# Antibody swaps against a DUF2750 domain-containing protein

The target was a DUF2750 domain-containing protein from Gammaproteobacteria: MTTAINPPAVLGEDEDANYQLFLEQVQHTGQVWGLHGEDGWALCPSVEFEETEVFPFWSDERYAAALCTDEWSTYKPKAISLQDFATEWLPGIHEDNAMVGPNWDTEMSGLELEPADMAAALSAD

The starting Fv, with heavy (HC) and light (LC) chains each numbered sequentially: VH: QVQLQQSGPRLVRPSQTLSLTCAISGDSLSSNKIAVSWIRQSPSRGLEWLGRTFANGVWDDDYAVSVKSRITVNPDTSRNQFTLQLNSVTPEDTALYYCARRGGGAFQPEGFKIYWGQGTLVTVSS VL: QSALTQPASVSGSPGQSITISCTGTSSDARILDSVSWYQQHPDKAPKVLLYEVSMRPSGVSSRFSGSKSGNTASLTISGLQAEDQADYHCSSGPFISKAVFGGGTKLTVL

Backbone model:
């Protein structure tokens, strides 16, 4: 039984497992979720790289919705089709010198990836 | 200080190949982050996106379905430029052609910014 | 035919507010999720006024505002000025890539 069919209700703390779940789930559903508010899409300073922003994305609306508290309480989950994500978002984020964060936990913590690396992972079978 | 300078012929005959160049200053094509889009404008069709090409090939080129069979865009890192080729032109390809590059992300606080070339009016006529 | 429909022309007097519409030609309202607006004066390249429906880049006057309801996005220009006389284009898409443009609207300031 794959996690893509029966995803966990809540993300754990294992960043690599959360990333693997992201890849499996978005390919199954065809959707990627970000946080969107009046000031645009959520982005966070990188903890690994100076002067670098990270755009977090989630594989399930519930994971994104769990983050909509405290300083993010004015944000809402918003879907992006996987096709748009792969063909417009990842190249565009790459052009901006920014990174992507897959399935960050409720502490807004997780992996930071080059968009090209995520694109390659989404293409692999 | 990014600037896009266009060059190319103003008149092309039907069935020939339209060739336009977009030279970039203030940035280097040897970066894996530079892409150029081509857009054209005509009275009958308005603004029309033609394609997007990255200099280094990390991302696939993307072209509008209407021209995909006839268009190529080639980067030239030694001259810091992109060259558009549109084959087998007809009078319907008469338009003002622009190259354009994003200068800021739609997701950044500074907002969406586009650098445009000055435009090249191309007439396809006998 | 464009997937986005704009009126061919609108007019207004200095000081008035006007609204330019951009309507999707299909029932899929998602085409308007990432609407941009461009201003184009004669013999000039288009300039971004708004993106993501209502976001204003640095340097764009707050007289320009955007909204979306159902299958229609709107650009509102308040306090019309003579220099607002131009062509206005809507487009869908978060980036310059794969942009679908409306047919454009000529604004005349009387």

All structures and binding outcomes here were computed, not measured.

Round 1. Bearing HC F54V + LC S97T, the binder was predicted to bind about as strongly as the start, which remained the working design. HC Phe54 had rested against target Pro91 and Glu95, while the smaller valine only grazed Glu95. LC Ser97 had brushed target Glu88, and threonine made no steady contact. The pose shifted, and gains elsewhere, including a hydrogen bond from LC Glu52 to target His36, may have offset the losses.

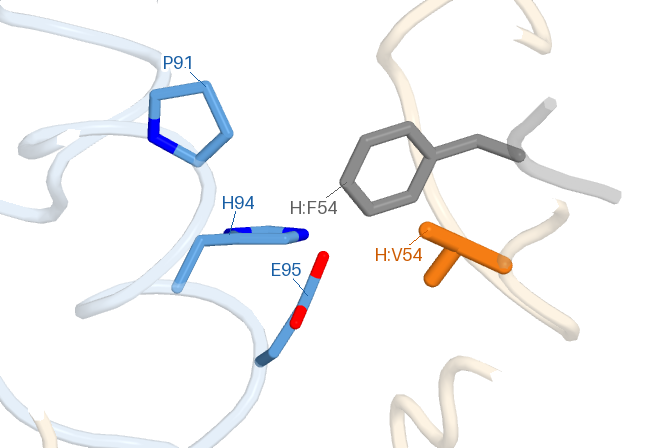
HC F54V, with the old side chain gray, the new one orange, and target Pro91, His94 and Glu95 blue. Here and below, any dashes link polar atoms that lie close in one sampled model; the text counts only contacts that most of the models share.

Round 2. HC K33N + LC S34F made for a better predicted binder and became the working design. In CDR-H1, asparagine kept lysine's contacts with target His94 and Asn97 and added a hydrogen bond to the His94 backbone. In CDR-L1, serine had lacked a steady partner, whereas phenylalanine lay against target Trp41, Lys78 and Trp89, a natural setting for an aromatic ring. The pose also shifted, bringing HC Gln108 onto target Trp41 and Leu43. Neither swap could be credited alone.

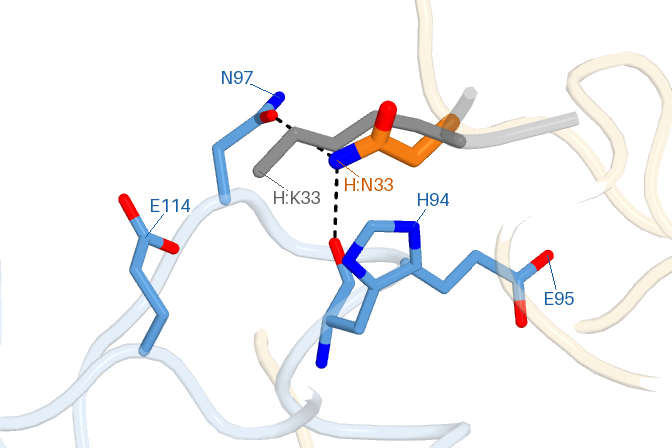
HC K33N beside target His94, Glu95 and Asn97.

Round 3. Judged against the working design, the HC W59P + LC F34P variant's modelled hold was far looser. HC Trp59 had covered target Leu90, Pro91, His94, Pro115, Ala116 and Ala119, and LC Phe34 had covered the patch around target Trp41. No reliable pose emerged for the variant. Losing both rings probably sacrificed much nonpolar packing, though the prolines might also have distorted their loops.

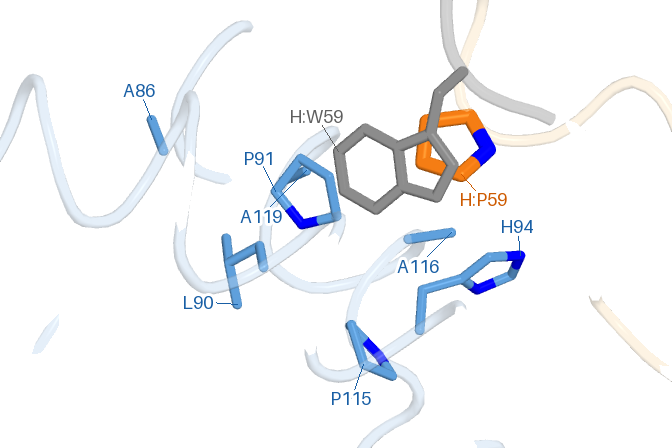
HC W59P with target residues including Leu90, Pro91, His94 and Pro115.

Round 4. Introduced together, HC A35T + HC R102Y severely compromised the predicted affinity. HC Ala35 had only skimmed target Glu95. HC Arg102, in CDR-H3, had formed salt bridges with target Glu95 and Asp96 and a hydrogen bond to the Gly92 backbone. The variant could not be placed with confidence, and although the arginine looked like the greater loss, this pair could not establish that.

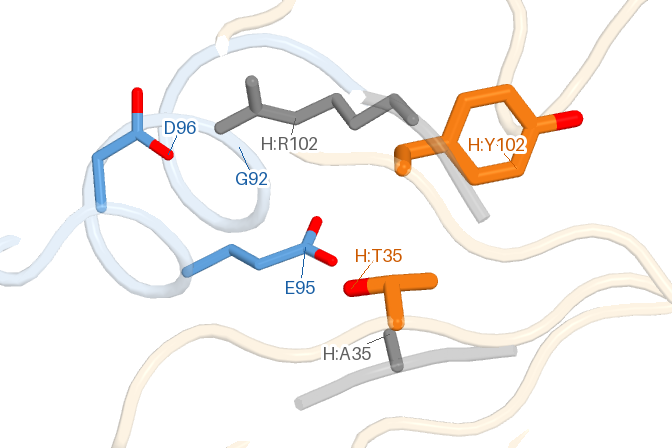
HC A35T + HC R102Y, overlaid on the earlier pose, near target Gly92, Glu95 and Asp96.

Round 5. With HC R102Y alone in place, the binder was predicted to fall far short of the working design. This swap was therefore damaging even with HC Ala35 intact. Again no dependable pose emerged. Tyrosine can donate a hydrogen bond, but it has no positive charge to offer target Glu95 and Asp96, which probably explained the drop.

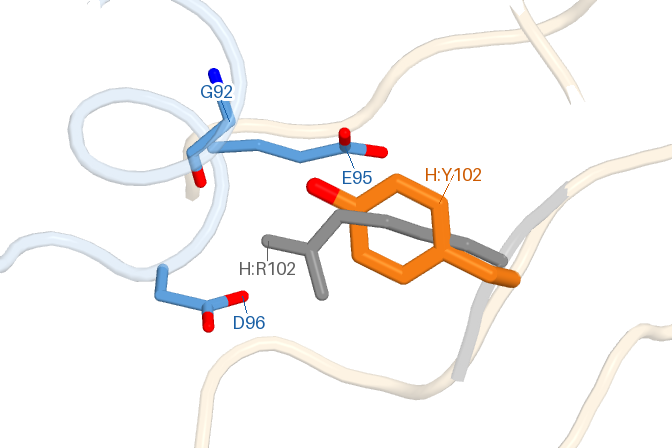
HC R102Y, overlaid on the earlier pose, with target Gly92, Glu95 and Asp96.

Round 6. HC R102H gave a much worse predicted binder. Histidine is shorter than arginine and mostly uncharged at neutral pH, making it an unlikely bridge between target Glu95 and Asp96. There was no trustworthy pose to inspect, but both replacements suggested that this acidic spot needed arginine's reach and charge.

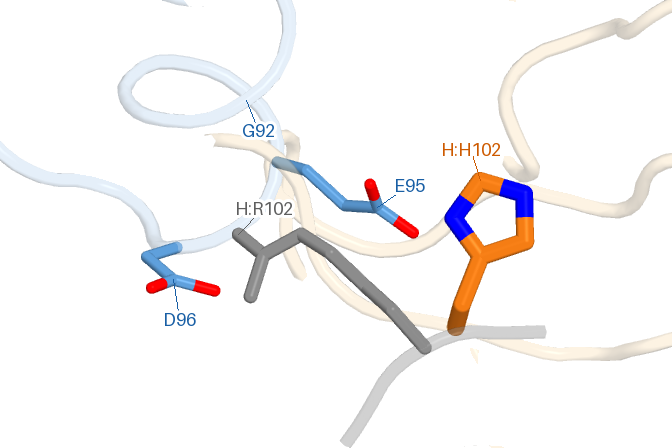
HC R102H, overlaid on the earlier pose, with target Gly92, Glu95 and Asp96.

Round 7. Carrying HC A35N + HC A106F, the binder was expected to bind far less strongly. HC Asn35, like alanine, hardly met target Glu95. In CDR-H3, HC Ala106 had nestled against target Phe55 and Asp96, but phenylalanine kept only the backbone hydrogen bond to Asp96. The pose shifted, and HC Gln108 lost its hydrogen bond to target Trp41. The ring may have been too bulky, although neither swap was tested separately.

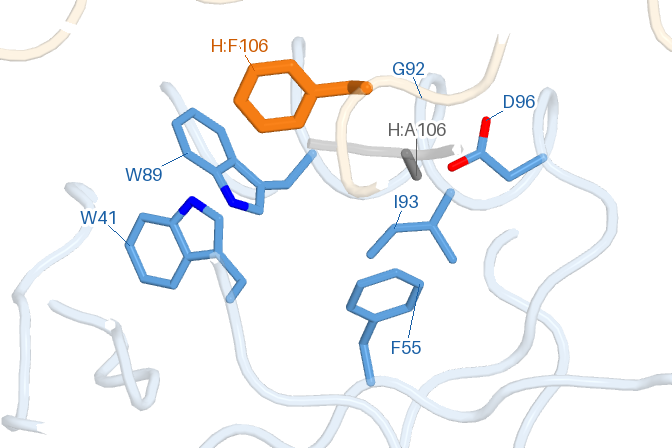
HC A106F among target residues including Trp41, Phe55, Trp89 and Asp96.

Round 8. LC K98H improved on the working design in the predictions and was carried forward. In CDR-L3, lysine had leaned on target Glu88 without forming a salt bridge, whereas histidine made a hydrogen bond to it. Elsewhere, HC Arg52 gained a salt bridge to the same glutamate, HC Phe107 a backbone hydrogen bond with target Trp41, and LC Pro94 a contact with target Asp84. Geometry seemed to matter more than charge at this position.

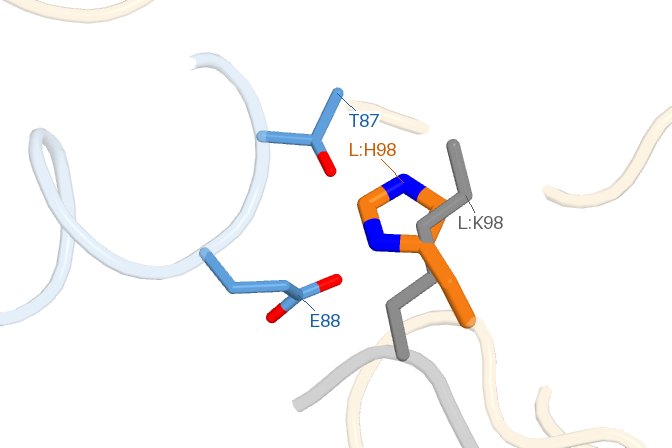
LC K98H beside target Thr87 and Glu88.

Round 9. Compared with the working design, the HC G104P variant's computed grip was firmer, and the swap was kept. Glycine and proline both only grazed target Asp96, so the contacts did not explain the gain. Proline restricts backbone motion and may have steadied CDR-H3 in a useful shape.

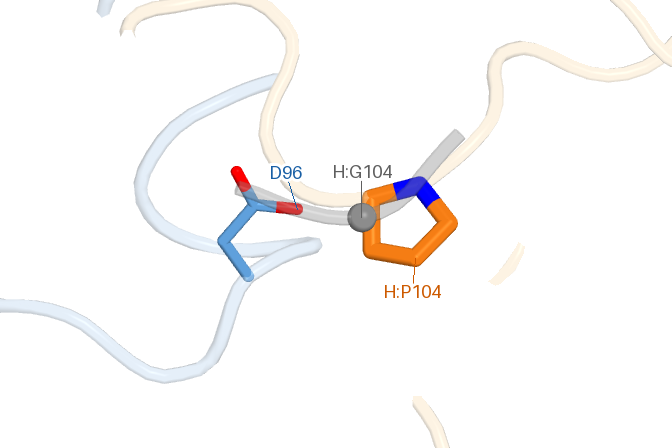
HC G104P near target Asp96.

Round 10. Introduced into CDR-L2, LC E52S sharply reduced the predicted affinity. The glutamate had hydrogen-bonded to target His36 and Trp41 and formed a salt bridge with Lys78. The variant adopted a different pose, leaving serine in faint contact with target Ala86, Ala119 and Ser123. A short, neutral side chain apparently could not maintain that polar anchor.

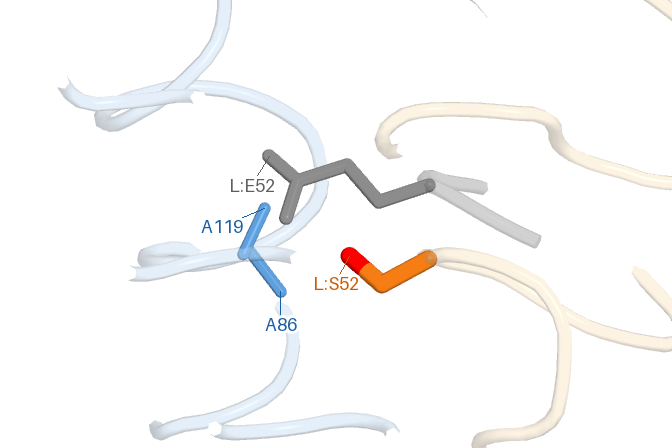
LC E52S near target Ala86 and Ala119, with the earlier binder overlaid on the variant's pose.

Round 11. With LC E52D in place, the binder was predicted to underperform the working design. Aspartate preserved the charge but, being one carbon shorter, scarcely reached target His36, Trp41 and Lys78. The penalty was milder than with serine, suggesting that charge helped but that the full interaction also required length.

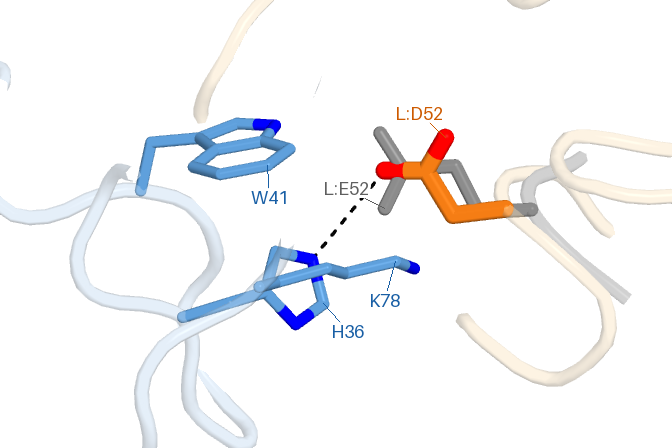
LC E52D with target His36, Trp41 and Lys78.

Round 12. LC F34W + LC P94E produced a far worse modelled binder. LC Phe34 had sat against target Trp41, Lys78 and Trp89, and LC Pro94 against target Asp84, Glu88 and Trp89. In a different pose, the new tryptophan occupied the patch formerly covered by HC Trp59, while the glutamate hydrogen-bonded to target His94. Extra bulk, an acid placed beside acids, or both could have been responsible.

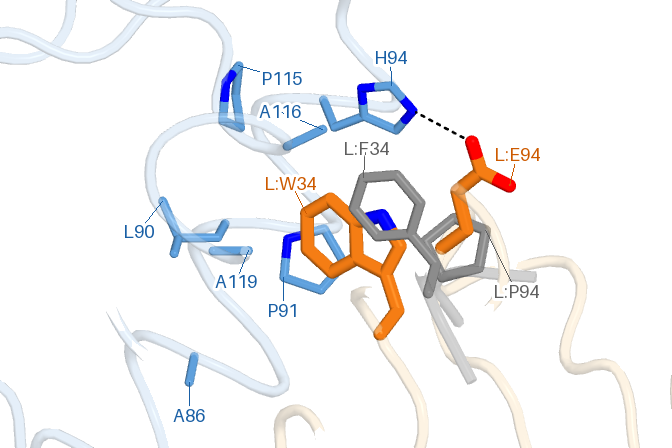
LC F34W + LC P94E near target Leu90, Pro91, His94 and Pro115, with the earlier binder overlaid on the variant's pose.

Round 13. Bearing HC R102Y + HC F107N, the binder was predicted to bind much more weakly. HC Phe107 had been tucked among target Trp41, Phe55, Trp89, Gly92 and Ile93, a hydrophobic setting ill suited to asparagine. The pose changed: asparagine met target Leu82, and tyrosine contacted target Gln83, Thr87 and Glu88 in place of arginine's salt bridges. Since HC R102Y was already very costly alone, the second swap's share remained unknown.

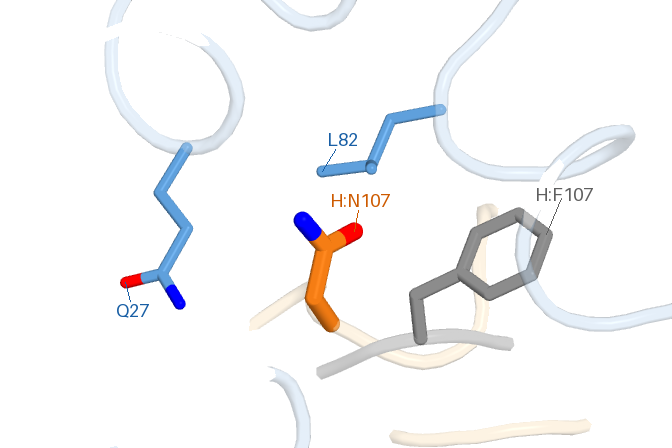
HC F107N near target Gln27 and Leu82, with the earlier binder overlaid on the variant's pose.

Round 14. LC S97K left a far poorer predicted binder than the working design. By now LC Ser97 hydrogen-bonded to target Glu88, and lysine merely rested against that residue. HC Arg52 also lost its salt bridge to Glu88 and its hydrogen bond to the target's Thr87 backbone. Despite its complementary charge, the long side chain probably disrupted an established polar network.

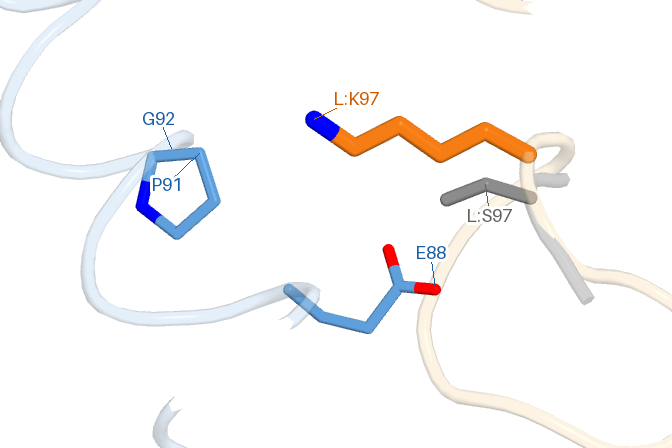
LC S97K beside target Glu88, Pro91 and Gly92.

The best design carried HC K33N + HC G104P + LC S34F + LC K98H and was predicted to bind far better than the start: VH: QVQLQQSGPRLVRPSQTLSLTCAISGDSLSSNNIAVSWIRQSPSRGLEWLGRTFANGVWDDDYAVSVKSRITVNPDTSRNQFTLQLNSVTPEDTALYYCARRGPGAFQPEGFKIYWGQGTLVTVSS VL: QSALTQPASVSGSPGQSITISCTGTSSDARILDFVSWYQQHPDKAPKVLLYEVSMRPSGVSSRFSGSKSGNTASLTISGLQAEDQADYHCSSGPFISHAVFGGGTKLTVL

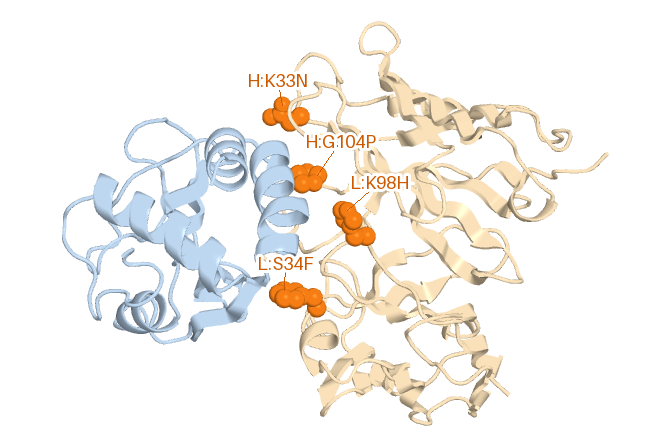
The final complex, with the target pale blue, the binder pale orange, and side chains that differ from the start as orange spheres.

Against this target, the predictions favored two long, charged anchors: HC Arg102 for target Glu95 and Asp96, and LC Glu52 for target His36, Trp41 and Lys78. Aromatic rings covered the nonpolar surfaces, with HC Trp59 around target Pro91 and Pro115, and HC Phe107 and LC Phe34 around target Trp41 and Trp89, although all were changed only in paired swaps. Compact hydrogen-bonding side chains suited the polar sites: HC Asn33 at target His94, and LC Ser97 and LC His98, supported by HC Arg52, at target Glu88. HC Pro104 was preferred to glycine.

The predictions disfavored shortening or neutralizing the anchors and crowding target Glu88 with lysine. More tentatively, they argued against prolines in place of the aromatics, extra bulk at HC position 106 or LC position 34, and an acid at LC position 94.